Fitting a nanobody to a helical face of an MTTase domain

A protein surface that mixes nonpolar and charged groups poses a double problem: a binder must cover the greasy patches closely while compensating every polar group it takes away from water. The surface here is a largely helical face of the MTTase N-terminal domain of tRNA-2-methylthio-N(6)-dimethylallyladenosine synthase from Acetivibrio thermocellus, and the binder is a 119-residue nanobody. Binding was never measured, and all structures and outcomes are computed predictions.

Target sequence: KLYCLNTFGCQMNEHDSEKLAGMLAEMGYAETDNVNESDLVIYNTCCVRENAELKVYGHLGMLKPLKNQKPDLVIAVCGCMMQQPEVVEHIKKTYSHVDLIFGTHNLYKFPELLYSAMD

Starting nanobody: EVQLVESGGGLVQPGGSLTLSCAASGSTISMYLMAWYRQAPGKKRELVAGIDDDGWTLYMDSVKGRFTISRDNAKNSVYLQMNSLRAEDTAVYYCAAITITYYMRTYYWGQGTLVTVSS

Numbering is sequential along each chain, not by an antibody scheme, and residues are the binder's unless marked as the target's. At the start, CDR1 lies against target Gly58 and Met62, CDR2 stretches from target Lys55 to Asn36, CDR3 reaches target Tyr57 and His90, and the framework covers target Pro65 and Leu66. Each design is made from, and compared with, the best so far, called the reference.

The first design, p.Gly50Arg/p.Thr57Asp/p.Leu58Tyr/p.Tyr102Asn, is computed to be strongly unfavorable. No reliable complex emerges. Arginine may crowd target Met62, which Gly50 only grazed, and asparagine lacks the ring that lay against target Tyr57 and His90, but no single swap can be blamed.

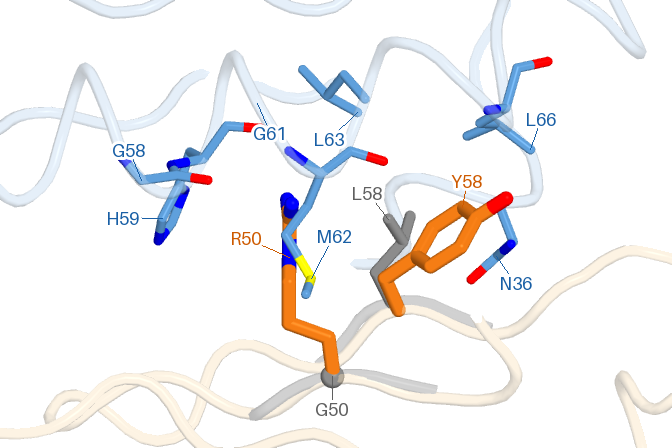
Swaps p.Leu58Tyr/p.Gly50Arg overlaid on the reference pose near target Met62 and Leu63, with old side chains gray, new ones orange and target residues blue. Throughout, dashed lines are the polar contacts of just the one model drawn; the description keeps to bonds found in a majority of the models.

In CDR2, p.Leu58Val is computed to be favorable and becomes the reference. Valine keeps leucine's contacts with target Val35 and Met62 but lets go of target Leu63. Meanwhile Tyr59, Met60 and Asp61 settle against target Asn36, Gln69 and Lys70, respectively. The shorter hydrophobic side chain probably lets this whole stretch sit closer.

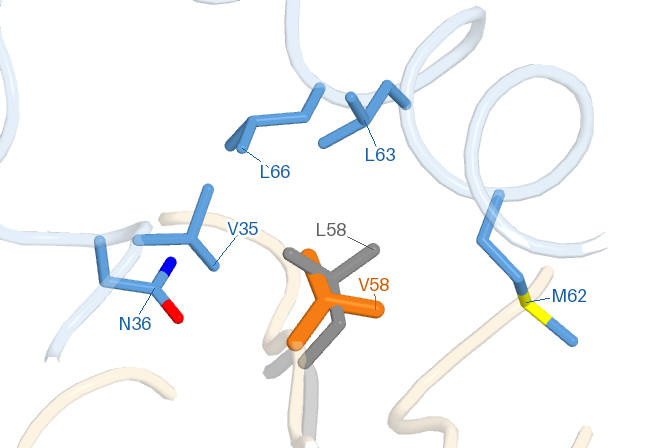
Swap p.Leu58Val beside target Val35, Met62 and Leu63.

The CDR3 pair p.Thr99Lys/p.Arg105Phe is computed to be favorable, and both swaps carry forward. Arg105 only brushed the helix, whereas phenylalanine rests on target Tyr57 and Gly61. Glycine leaves backbone exposed, a good seat for a flat ring. Position 99 makes no lasting contact either way, though an indirect contribution remains possible.

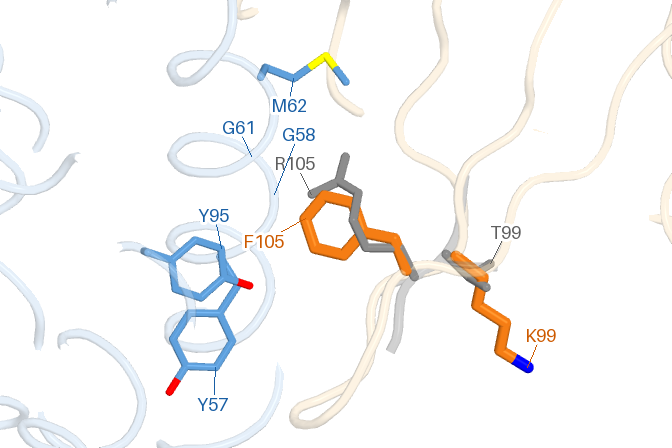
Swaps p.Arg105Phe/p.Thr99Lys with target Tyr57, Gly61 and Tyr95.

For p.Ile100Val, also in CDR3, the computed effect is favorable, giving a new reference. Valine retains target Leu54 and Gly58 and adds target Tyr57, while Trp56 reaches target Leu63. Trimming one carbon may help the loop nestle against the helix.

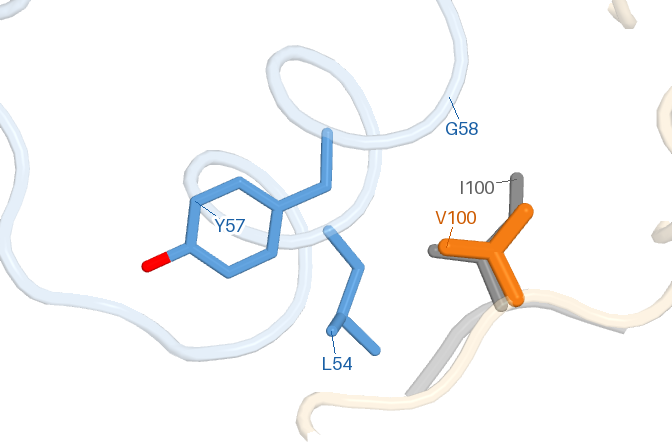
Swap p.Ile100Val beside target Leu54, Tyr57 and Gly58.

Lengthening a CDR2 acid with p.Asp54Glu is computed to be neutral, so aspartate stays. Both form a salt bridge to target Lys55, and glutamate's added packing there brings no evident benefit.

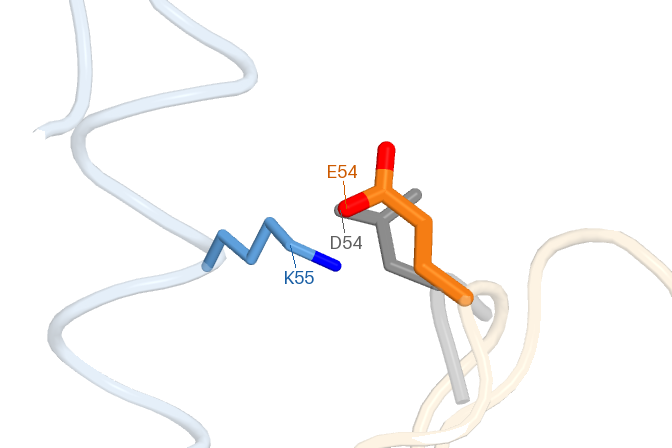
Swap p.Asp54Glu beside target Lys55.

The design p.Leu33Ala/p.Val58Ile/p.Tyr102Arg/p.Phe105Met is computed to be unfavorable. Arg102 gains a salt bridge to target Glu53, but Met105 gives up target Tyr57 and reaches toward target Lys64 and Tyr95. Ala33 keeps leucine's partners, while Ile58 loses target Leu66. The binder shifts, taking Leu47 off target Met62 and Trp56 off target Leu63, and the new contacts apparently fail to compensate.

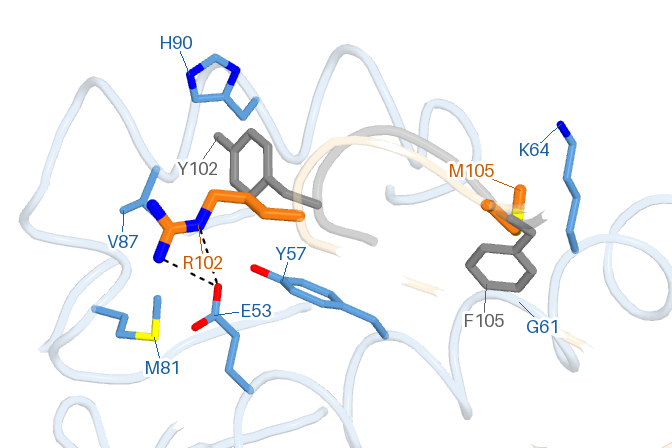
Swaps p.Tyr102Arg/p.Phe105Met near target Glu53, Tyr57 and Gly61, with the reference overlaid on the variant's pose.

With p.Gly50Phe/p.Asp53Gly/p.Val100Phe/p.Tyr102Asn, the computed result is strongly unfavorable. The binder cannot be placed with any certainty. Rings replace small residues facing the helix, while an acid paired with target Lys55 and the ring against target His90 disappear. Any of these could matter.

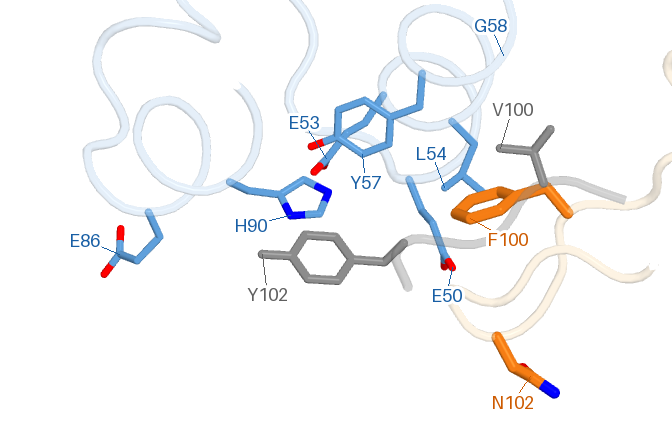
Swaps p.Val100Phe/p.Tyr102Asn overlaid on the reference pose near target Leu54, Tyr57 and His90.

Combining p.Leu33Met/p.Asp53Glu/p.Ile98Tyr/p.Val100Gln is computed to be very unfavorable. Met33 adds target His59, Tyr98 hydrogen-bonds to the backbone of target Gly58, and Gln100 bonds to target Tyr95. However, position 53 loses its salt bridge, position 100 leaves target Leu54 and Gly58, and Tyr102 and Phe105 stop resting on target His90 and Tyr57, respectively. New hydrogen bonds seem a poor exchange for that fit.

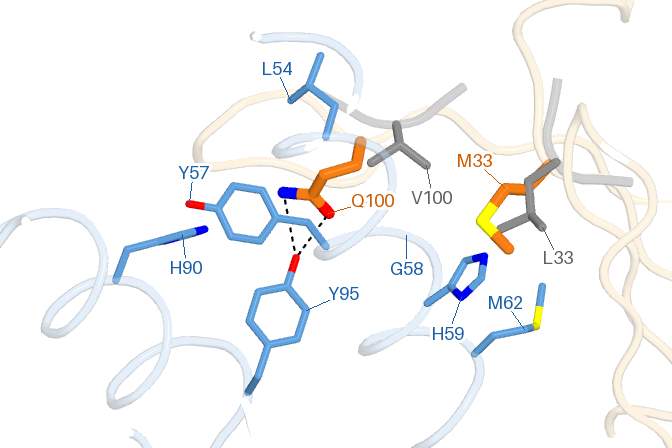
Swaps p.Val100Gln/p.Leu33Met with target Tyr57, His59, Met62 and Tyr95.

The pair p.Val58Thr/p.Phe105Ser is computed to be strongly unfavorable. Threonine keeps target Met62 but loses target Val35 and Leu66, and serine trades the ring's contacts for a hydrogen bond to target Tyr95. The binder moves, breaking the bond from Asp52 to target His59. Both swaps put hydroxyls into nonpolar contacts, a plausible cause.

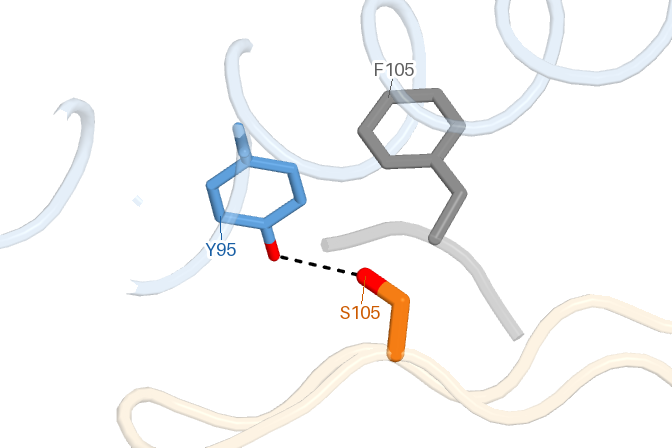
Swap p.Phe105Ser near target Tyr95, with the reference overlaid on the variant's pose.

For p.Leu33Ala/p.Val100Thr, the computed outcome is highly unfavorable. No dependable arrangement is found. Both original side chains cover target Gly58, so shrinking one and making the other polar may undermine the same patch.

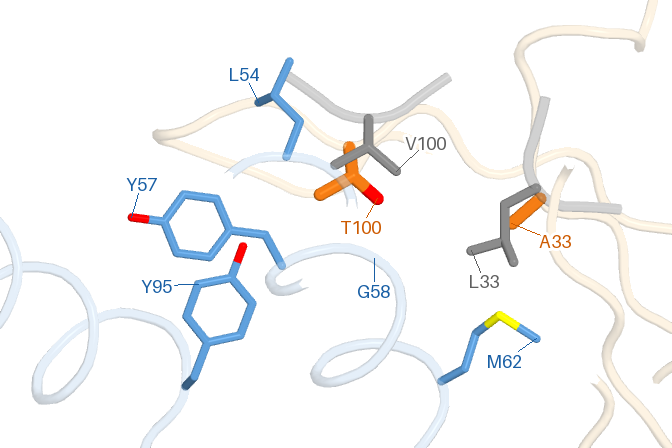
Swaps p.Val100Thr/p.Leu33Ala with target Leu54, Gly58 and Met62.

The design p.Asp52Asn/p.Val58Ile is computed to be strongly unfavorable. Its docking is unresolved. In the reference, Asp52 of CDR2 forms a salt bridge to target Lys55 and a hydrogen bond to target His59. Asparagine preserves the shape but removes the charge, a likely cost, although isoleucine may contribute.

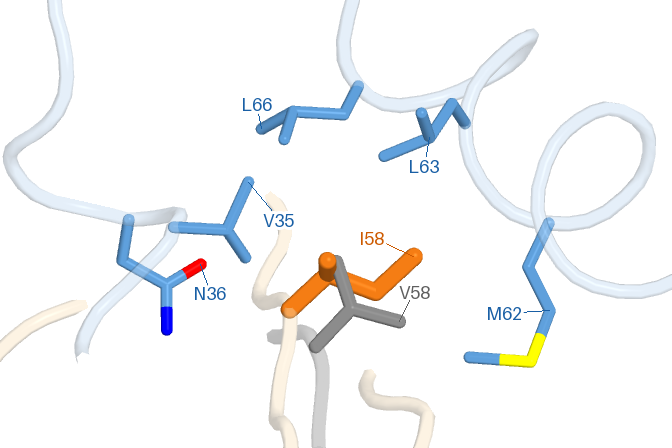
Swap p.Val58Ile beside target Val35, Met62 and Leu66.

On its own, p.Asp52Arg is computed to be very unfavorable. The model again settles on no trustworthy complex, and here one swap is responsible. A long cation probably both repels target Lys55 and crowds the space beside target His59.

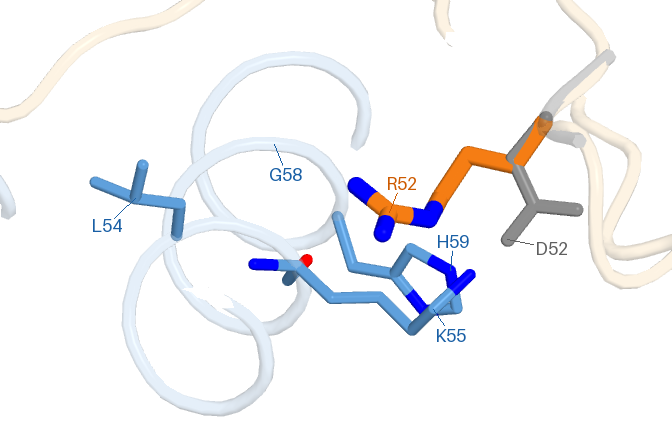
Swap p.Asp52Arg overlaid on the reference pose near target Lys55 and His59.

Together, p.Ala35Tyr/p.Asp52Leu/p.Val100Phe/p.Thr101Met are computed to be strongly unfavorable. In a shifted complex, Tyr35 bonds to the backbone of target Gly61 and Met62, Phe100 meets target Tyr57 and Tyr95, and Met101 finds no steady partner. Leu52 lies against target His59 but cannot pair with target Lys55, and Asp53 loses its salt bridge too. Added bulk does not appear to replace this charge pairing.

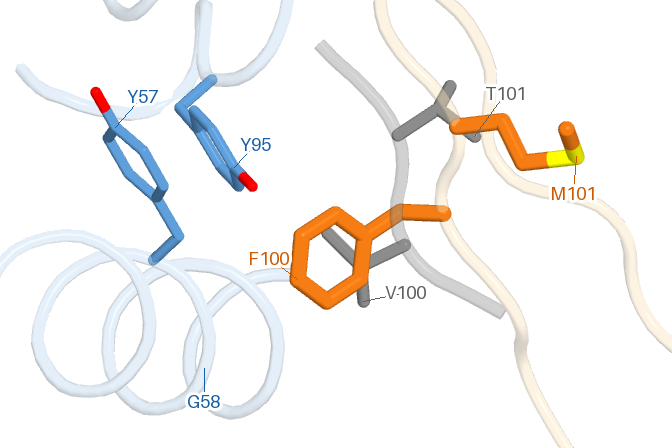
Swaps p.Val100Phe/p.Thr101Met near target Tyr57, Gly58 and Tyr95, with the reference overlaid on the variant's pose.

In CDR1, p.Leu33Phe is computed to make little difference, and leucine stays. The ring keeps target Gly58 and Met62 and extends to target Lys55 and His59. There seems to be room here, but a broader contact is not automatically a better one.

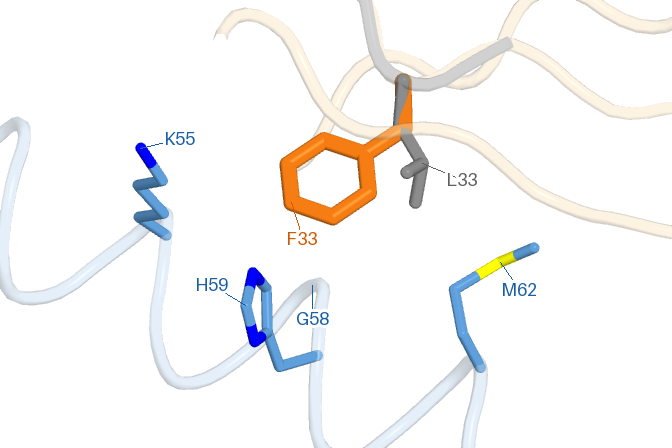
Swap p.Leu33Phe beside target Lys55, Gly58, His59 and Met62.

Rewriting CDR2 with p.Asp52Tyr/p.Asp53Gly/p.Asp54Gln/p.Trp56His is computed to be highly unfavorable. The binder's placement is uncertain. The acids around target Lys55 are all gone, as is the large ring over target His59, Met62 and Leu63, and these losses cannot be weighed separately.

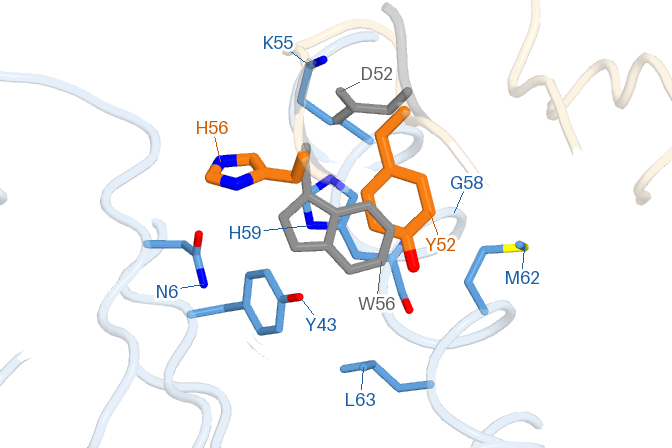
Swaps p.Trp56His/p.Asp52Tyr overlaid on the reference pose near target Lys55, His59 and Met62.

The design p.Asp53Ser/p.Tyr59Ser/p.Thr101Ser/p.Tyr102Arg is computed to be favorable and becomes the reference. Arg102 gives up tyrosine's packing against target His90 but keeps the backbone hydrogen bond to it, still lies along target Tyr57, and adds a salt bridge to target Glu53. Ser53 holds target Lys55 by a hydrogen bond in place of a salt bridge, Ser59 keeps its backbone bond to target Asn36, and Ser101 merely skims the surface. The new ion pair is an attractive explanation, but it is never tested alone and also appeared in an unfavorable combination.

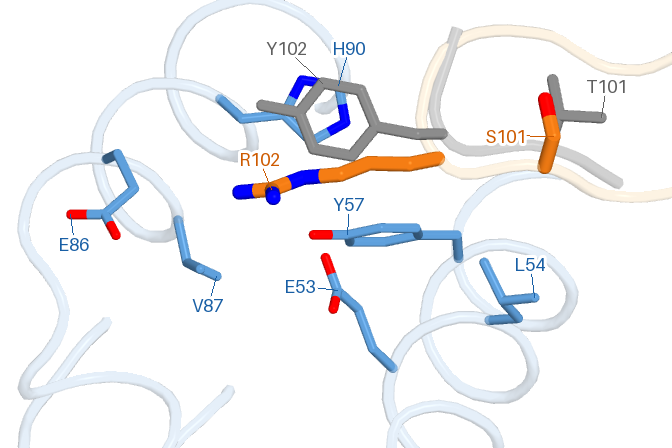
Swaps p.Tyr102Arg/p.Thr101Ser with target Glu53, Tyr57 and His90.

For p.Phe105Glu, the computed effect is unfavorable. Glutamate hydrogen-bonds to target Tyr95 but abandons target Tyr57 and Gly61, and Val100 slips off target Leu54. This suggests that the ring matters, consistent with the methionine and serine designs, and phenylalanine stays.

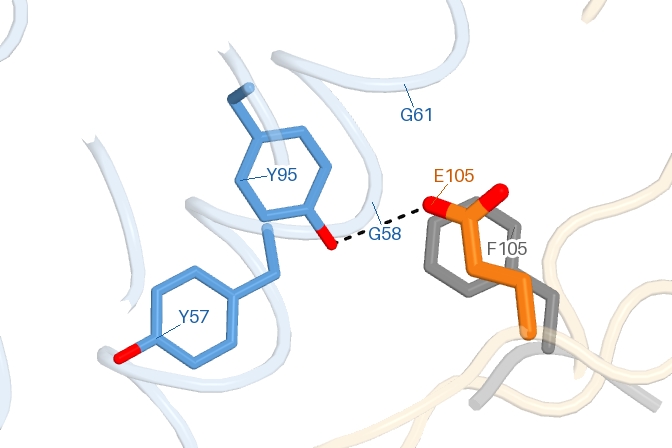
Swap p.Phe105Glu beside target Tyr57, Gly61 and Tyr95.

The swap p.Ser59Gln is computed to be neutral and is not kept. The hydrogen bond to target Asn36 comes from the binder's backbone, so it survives with tyrosine, serine or glutamine.

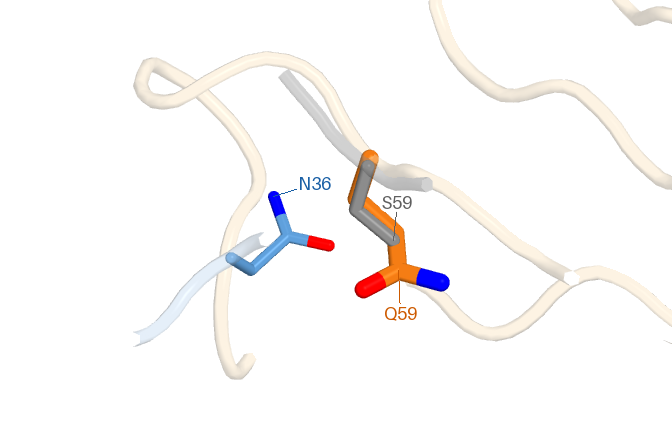
Swap p.Ser59Gln beside target Asn36.

The best design overall carries p.Asp53Ser/p.Leu58Val/p.Tyr59Ser/p.Thr99Lys/p.Ile100Val/p.Thr101Ser/p.Tyr102Arg/p.Arg105Phe and is computed to be far more favorable than the start, with a confidently modelled interface.

Its sequence: EVQLVESGGGLVQPGGSLTLSCAASGSTISMYLMAWYRQAPGKKRELVAGIDSDGWTVSMDSVKGRFTISRDNAKNSVYLQMNSLRAEDTAVYYCAAIKVSRYMFTYYWGQGTLVTVSS

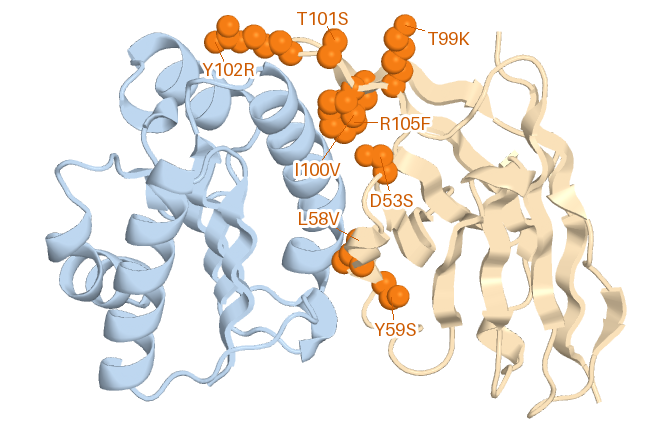
The whole final complex, with the target pale blue, the binder pale orange and side chains that differ from the start as orange spheres.

Against this target, the predictions favor a close nonpolar fit along the helix bearing target Gly58, Gly61 and Met62. That means compact valines at binder positions 58 and 100, an aromatic ring at 105, and leucine or phenylalanine at 33, with Trp56 retained over target His59 and Met62. Around this core they favor Asp52 facing target Lys55 and His59, accept either acid at 54, and, in the best combination, place Arg102 by target Glu53. Positions 53 and 59 can take serine. The predictions argue against replacing Asp52, making positions 58, 100 or 105 polar, and adding bulk at 50 or 100, although much of that evidence comes from combined swaps.